A loop proline, just ahead of a helix that presents a leucine and a lysine, marks this site on the target, a bacterial calpastatin. A 79-residue minibinder meets it with its first and third helices.

Target sequence: MNLQRFLDAQAPVYDRALEELKAGCKQSHWIWFVFPQHRGLGCSQRAQFYGIECLDEARAFQKHPVLGPRLHECTTAVLSHTRKSASQILGAPDDLKFFSCMTLFSEAAPEELVFRLALQAFFNGAKDPETLRLCGLTSRKPLSVRAATSGNQHNLSAVSEPHMR

Starting binder: MKNLSDDELKELLRAVYRKFADLRSYMKKNGDKSESSKREERRLLSEVFKILEELERRGAMDDDVGFIKRRLERWERQQ

The predicted pose of the binder on its target:
């Protein structure tokens, strides 16, 4: 995959995007290439262009010497605002794009705790079932409740979006 | 809803969805299981589904609406 599309998109706006995240309030339009999601989640030209094709591309993104650190830095900035919901930080439906992004990268780079921490903080530890399905990971137990905390809890709204929990 | 443009209807969808999501977050954080909160939750959810049905009827679905729809379908299955 050509990761250059992300570098090109981020270059003019990354500092602004990071400042907005550190302030806890997204103000401009960058979700598609700062927090990318699986390509199969959307049909638009933007979703297809910035969509991550598979787990291998997500791994390559995380291993990239610029894109990986940026994703970690932006996720860390969101995590500095755990008193807000993801919807209050990112708006709707960008909060759900973030949910899908954190799910994707938690599977692609499980050694990077920041993605799982974001799922815990904003999504009650749930993962996006559609992202898991698109990655070929959905043969496990019923998605939501039992998987929210390593699959132990019956549903207390574990798959709720961040402000729905 | 028949008086709203597709874009106005999508804006309404996002607004109602946000109210629903905020209420659920509040209820979870505070352990609120009151019948009045549950009733408002159901009212907001019904309203979001009505908006979604109208957008589908118009052929006006897009990716953002799709994210909202998938999220609500997951919640509904868990009821």
């Amino acid at each position: 995959m050509n990761l250059q599309r992300f570098l090109d998109a981020q270059a003019p706006v990354y500092d602004r995007a990071l400042e907005e995240l550190k302030a806890g309030c997204k103000q401009s339009h960058w979700i598609w290439f700062v927090f990318p999601q699986h390509r199969g989640l959307g049909c638009s030209q933007r979703a297809q262009f910035y969509g991550i094709e598979c787990l291998d591309e997500a791994r390559a993104f995380q291993k990239h010497p610029v894109l990986g650190p940026r994703l970690h830095e932006c996720t860390t900035a969101v995590l500095s605002h755990t008193r807000k919901s993801a919807s209050q930080i990112l708006g709707a439906p960008d909060d759900l794009k973030f949910f899908s992004c954190m799910t994707l990268f938690s599977e692609a780079a499980p050694e990077e705790l920041v993605f799982r921490l974001a799922l815990q903080a904003f999504f009650n530890g749930a993962k996006d079932p559609e992202t898991l399905r698109l990655c070929g990971l959905t043969s496990r137990k019923p998605l939501s409740v039992r998987a929210a905390t390593s699959g132990n809890q019956h549903n207390l709204s574990a798959v709720s979006e961040p402000h729905m929990r | 809803m028949k008086n709203l443009s597709d874009d106005e209807l999508k804006e309404l969808l996002r607004a109602v969805y946000r109210k629903f999501a905020d209420l659920r977050s509040y209820m979870k954080k505070n352990g609120d299981k009151s019948e009045s909160s549950k009733r408002e939750e159901r009212r907001l959810l019904s309203e979001v589904f009505k908006i979604l049905e109208e957008l589908e009827r118009r052929g006006a679905m897009d990716d953002d609406v799709g994210f909202i729809k998938r999220r609500l379908e997951r919640w509904e299955r868990q009821q």

All structures are computed, and every effect comes from comparing predicted interfaces rather than from measurement. In the starting design, the first running best, binder Arg14, Asp64 and Ile68 surround that proline, target Pro93. Binder Tyr17, Phe67 and Arg71 lie against target Leu96, and binder Asp64 forms a salt bridge with target Lys97.

For p.Asp22Glu, the predicted call is far worse. Binder Asp22, in helix 1, only grazes target Ser85, yet with glutamate the binder cannot be placed reliably. The charge is unchanged, so the extra methylene may be hard to accommodate, although so faint a contact does not explain so large a loss.

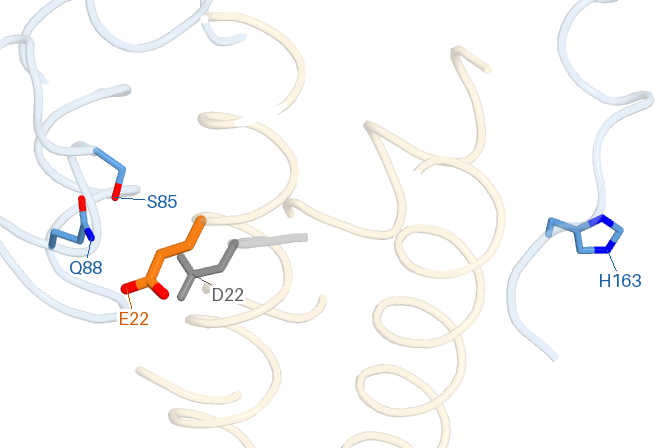
The p.Asp22Glu site, with the old side chain gray, the new one orange, and target Ser85, Gln88 and His163 blue. These views use one predicted model apiece and draw its polar contacts as dashes; the description keeps to bonds found in a majority of the models.

The modeled complex suggests that p.Arg14Pro with p.Arg77Tyr, versus the running best, greatly loosens binding. Binder Arg14 rests on target Pro93, binder Arg77 has no lasting partner, and the mutant finds no dependable position. Proline lacks an amide hydrogen and may distort helix 1, but the two mutations are not separated.

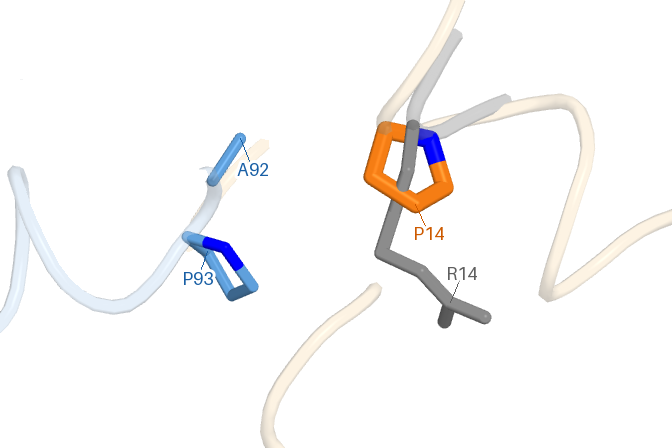
The p.Arg14Pro mutation, laid onto the earlier design's pose, beside target Ala92 and Pro93.

The mutant combining p.Arg14Lys and p.Phe67Ile, also built from the starting design, is predicted to be much the weaker binder. Binder Phe67, in helix 3, lies across target Leu41, Leu96 and Lys97, whereas the mutant's placement is too uncertain to assign contacts. Short, beta-branched isoleucine probably cannot cover the surface that a flat ring does, though the lysine may contribute.

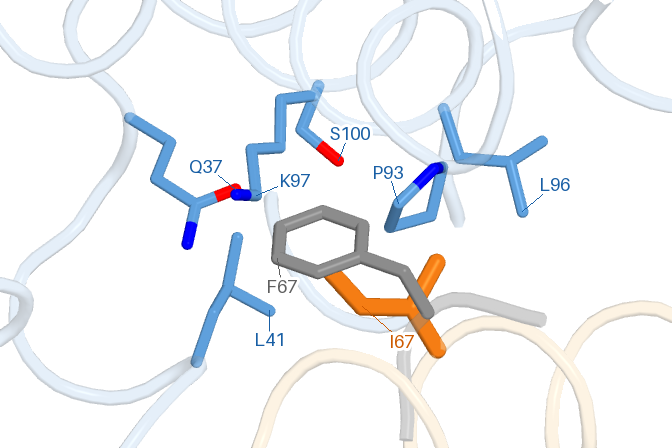
The p.Phe67Ile mutation among target Gln37, Leu41, Leu96 and Lys97.

Model output for p.Phe67Asn with p.Arg70Tyr indicates severely impaired binding. A small polar amide replaces the ring between the target leucines, and the binder gives up Arg70, which hydrogen bonds to the backbone of target Leu41 and leans on Glu130. No trustworthy arrangement remains, and either loss could be responsible.

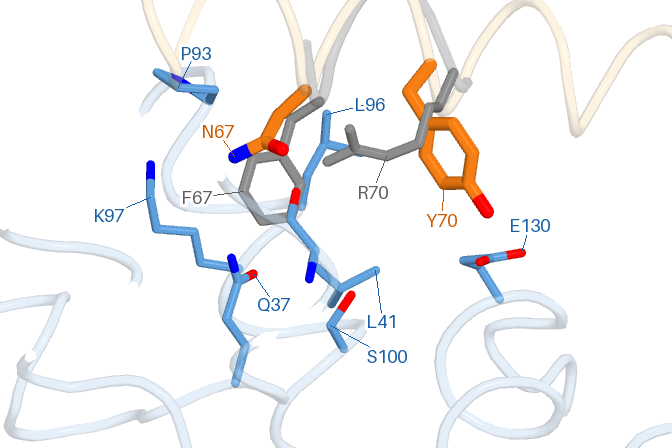
The p.Phe67Asn and p.Arg70Tyr mutations with target Leu41, Leu96, Lys97 and Glu130.

In this binder, p.Arg71Tyr is expected to boost binding greatly. Binder Arg71 touches target Leu96 and Glu161, while the tyrosine keeps Leu96 and reaches Phe99. The binder shifts, and its Tyr17 gains contact with target Asp95. An aromatic ring plausibly suits this leucine and phenylalanine surface better than a charged guanidinium group. The mutant becomes the running best.

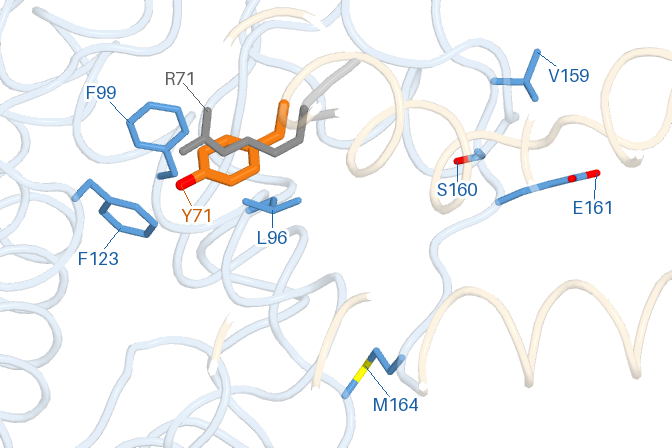
The p.Arg71Tyr mutation with target Leu96, Phe99, Phe123 and Glu161.

The computed call on p.Phe67Leu is far worse. Binder Phe67 now spans target Gln37, Leu41, Leu96 and Lys97, but leucine retains only Leu96 and Lys97. Binder Arg70 also loses its hydrogen bond to the target Leu41 backbone. Hydrophobicity alone therefore seems insufficient without the reach of a ring, and the phenylalanine stays.

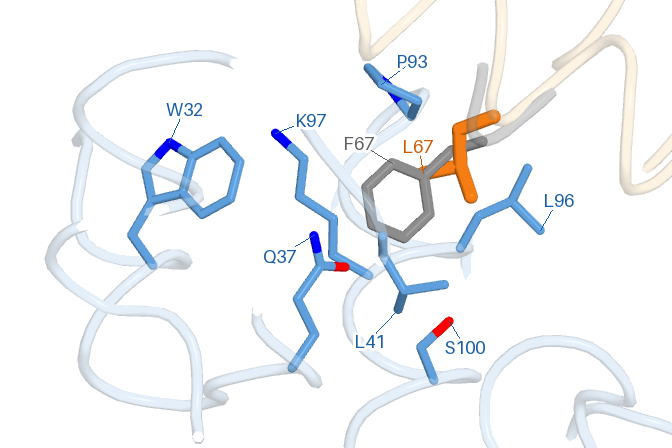
The p.Phe67Leu mutation among target Gln37, Leu41, Leu96 and Lys97.

Modeling suggests that p.Arg74Tyr tightens binding relative to the running best. Both side chains sit against target Pro129, and elsewhere binder Lys28 gains a hydrogen bond to target Asn124. An uncharged residue may be a better neighbor for the nonpolar proline ring. The tyrosine is carried forward.

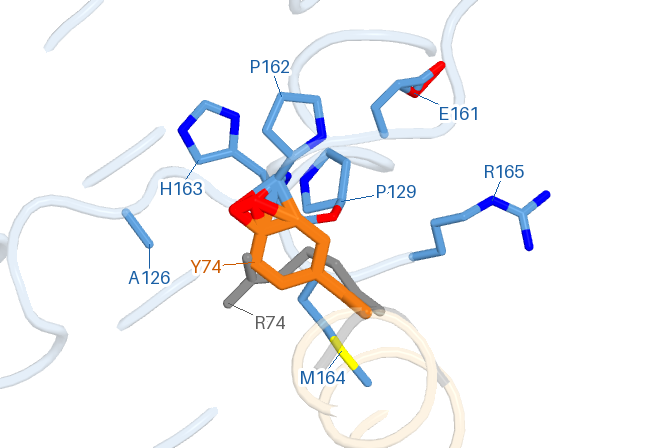
The p.Arg74Tyr mutation with target Ala126, Pro129 and Glu161 through Arg165.

Built from that design, the mutant carrying p.Arg18Lys and p.Lys28Met is the stronger binder in prediction. Binder Arg18 hydrogen bonds to target Ser87 and contacts Ala92, whereas lysine merely brushes these and Gln88. Binder Met28 stays against target Asn124 without the former hydrogen bond. Meanwhile binder Asp63 gains contact with target Ser44, and binder Ile68 leaves target Leu96. These changes, mostly losses, do not readily explain the gain, and neither mutation can be credited alone. Both enter the running best.

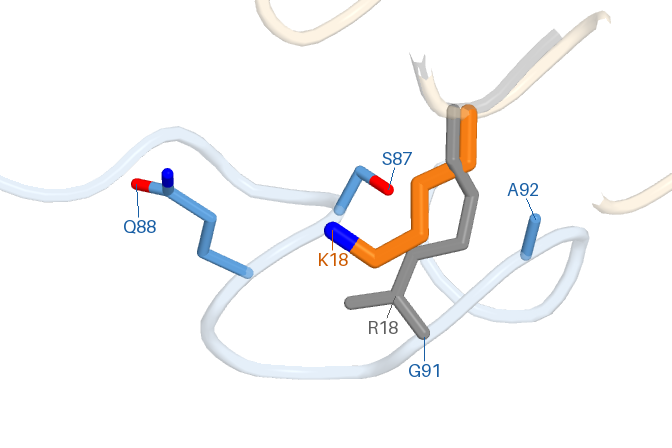
The p.Arg18Lys mutation beside target Ser87, Gln88 and Ala92.

For p.Arg14Lys alone, model output shows essentially unaltered binding. Lysine lies on target Pro93 as arginine does, presumably because both offer a long aliphatic stem. This tolerance points to isoleucine at binder position 67 as the likelier cause of the earlier double mutant's loss, although the background differs. The running best is unchanged.

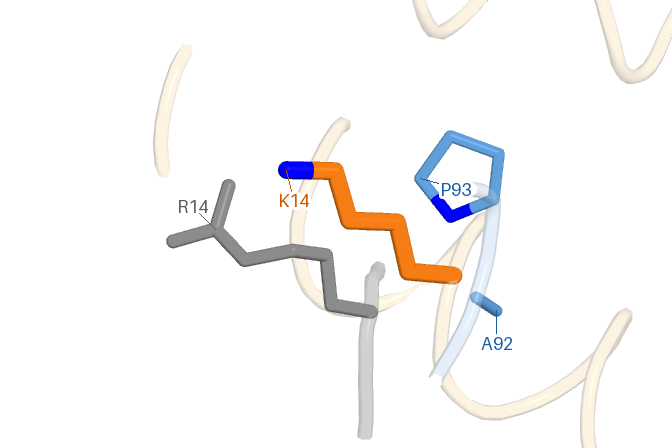
The p.Arg14Lys mutation beside target Ala92 and Pro93.

In this binder, p.Phe67Tyr with p.Tyr74Met is not expected to alter binding appreciably. Binder Tyr67 keeps target Leu41, Leu96 and Lys97 and adds a hydrogen bond to Gln37. Binder Met74 keeps target Pro129 and extends to Phe99. The result fits a need for a ring at position 67, but the added contacts bring no net benefit, and opposing effects could cancel. Neither mutation is kept.

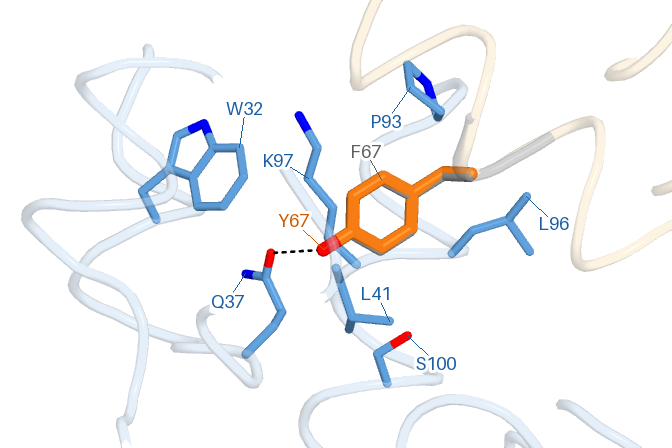
The p.Phe67Tyr mutation among target Gln37, Leu41, Leu96 and Lys97.

For p.Arg14Lys with p.Leu45Ala, the predicted call is better. Binder position 14 still meets target Pro93, and position 45, in helix 2, has no persistent target contact as either residue. The pose moves, however, bringing binder Met28 against target Phe122. Since the lysine alone is neutral in the same background, the alanine appears to make the difference, alone or in concert with it, perhaps by changing how the binder's helices settle together. Both are carried forward.

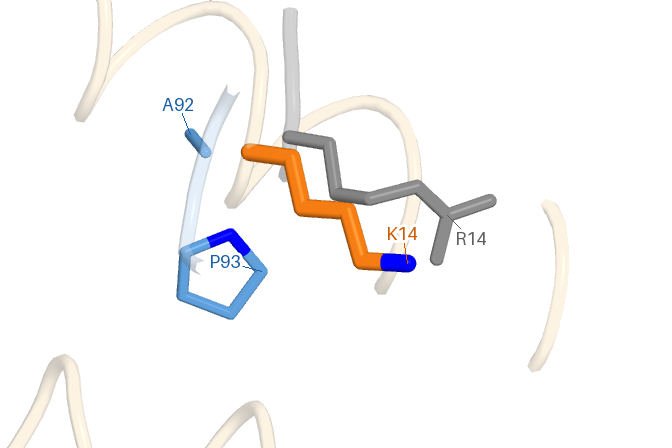
The p.Arg14Lys site of the double mutant, with target Ala92 and Pro93.

The modeled complex suggests that p.Tyr74Val leaves binding about level with the running best. Valine keeps the contact with target Pro129 as the binder shifts. The earlier gain at this position may thus owe more to replacing arginine with an uncharged residue than to aromaticity. Binder Tyr74 is retained.

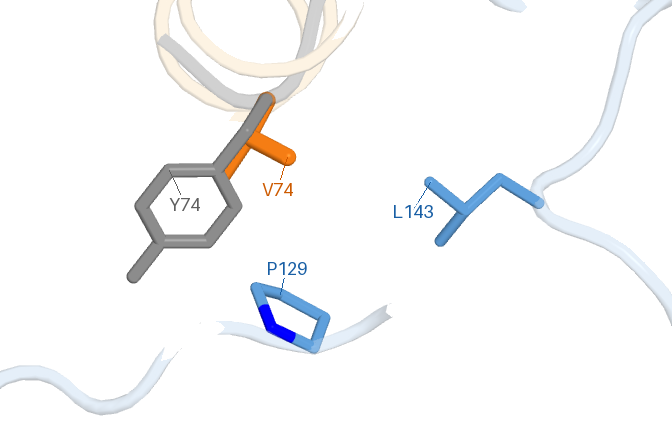
The p.Tyr74Val mutation, with the old binder laid onto the new pose, and target Pro129 and Leu143.

The mutant with p.Lys18Glu and p.Met28Phe, built from the running best, is computed to be neither stronger nor weaker. Binder Lys18 now rests on target Ser87, whereas glutamate contacts Ala92 and hydrogen bonds to its backbone. Binder Phe28 keeps target Asn124 but loses Phe122, and binder Lys14 moves from target Pro93 to Ala92. These exchanges may offset one another, and neither mutation is adopted.

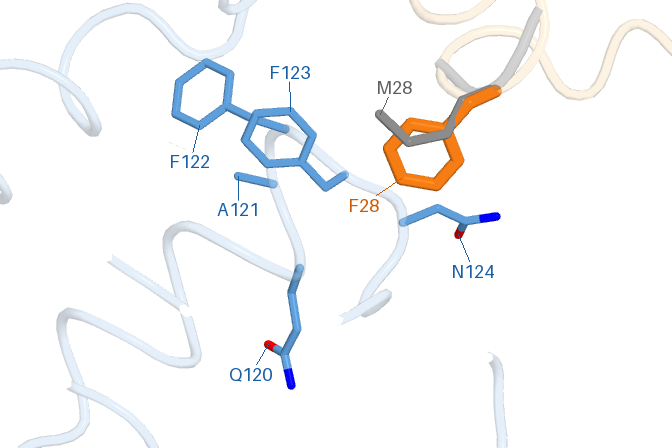
The p.Met28Phe mutation beside target Gln120 through Asn124.

Model output for p.Ser25Asn indicates much the same binding. Either residue lies against target Ser85, and the larger amide finds no new partner, so this polar contact seems to accept both. The binder keeps Ser25.

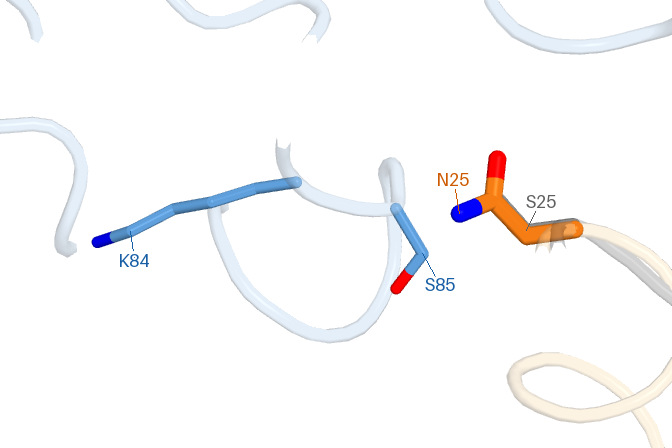
The p.Ser25Asn mutation beside target Lys84 and Ser85.

In this binder, p.Lys18Ser makes little difference to predicted binding. Serine trades the lysine's packing against target Ser87 for a hydrogen bond, while binder Lys14 loses touch with target Pro93. A surface hydrogen bond competes with water and may add little. The running best stands.

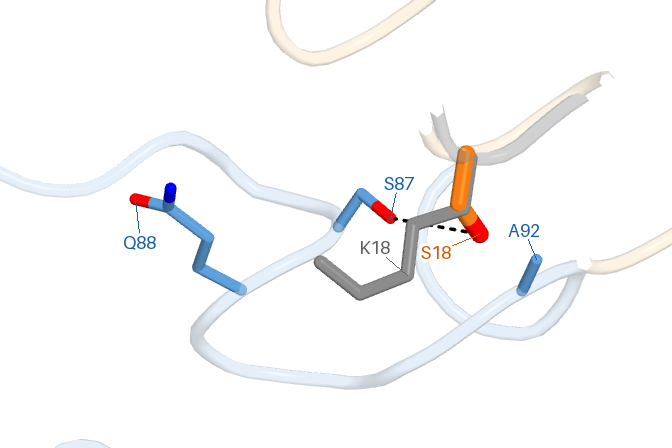
The p.Lys18Ser mutation beside target Ser87, Gln88 and Ala92.

The best design overall carries p.Arg14Lys, p.Arg18Lys, p.Lys28Met, p.Leu45Ala, p.Arg71Tyr and p.Arg74Tyr. It ranks far above the start, and its interface is predicted with confidence.

Final binder: MKNLSDDELKELLKAVYKKFADLRSYMMKNGDKSESSKREERRLASEVFKILEELERRGAMDDDVGFIKRYLEYWERQQ

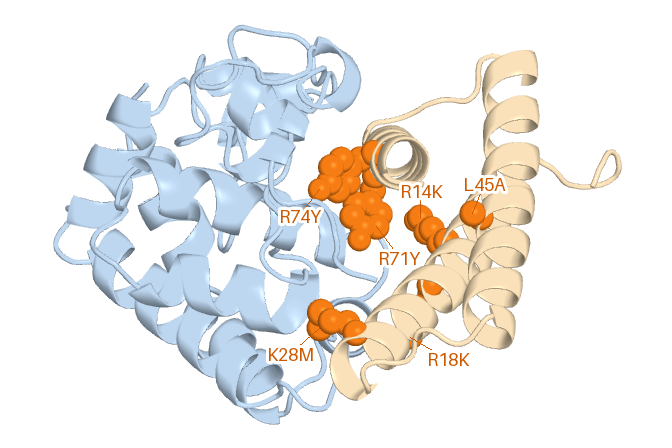
The final complex, with the target pale blue, the binder pale orange, and side chains that differ from the start as orange spheres.

Against this target, the predictions favor aromatic rings on binder helix 3, gathered around target Leu96. Binder position 67 calls for phenylalanine, or possibly tyrosine, to reach across to target Leu41, and position 71 for tyrosine against target Phe99. At binder position 74, uncharged tyrosine or valine suits target Pro129. Polar contacts frame this core, though none is tested alone: binder Asp63 with target Cys43 and Ser44, binder Asp64 with target Lys97, binder Arg70 with the target Leu41 backbone, and binder Tyr17 with target Asp95.

On binder helix 1, the predictions favor keeping Asp22, which in the final design hydrogen bonds to target Ser85. Binder position 14 accepts arginine or lysine, 18 lysine or serine, and 25 serine or asparagine. Binder Met28 is favored together with Lys18, and Ala45, away from the interface, together with Lys14. The changes to avoid are glutamate at 22, a smaller nonaromatic residue at 67, a return to arginine at 71 or 74, and probably proline within helix 1.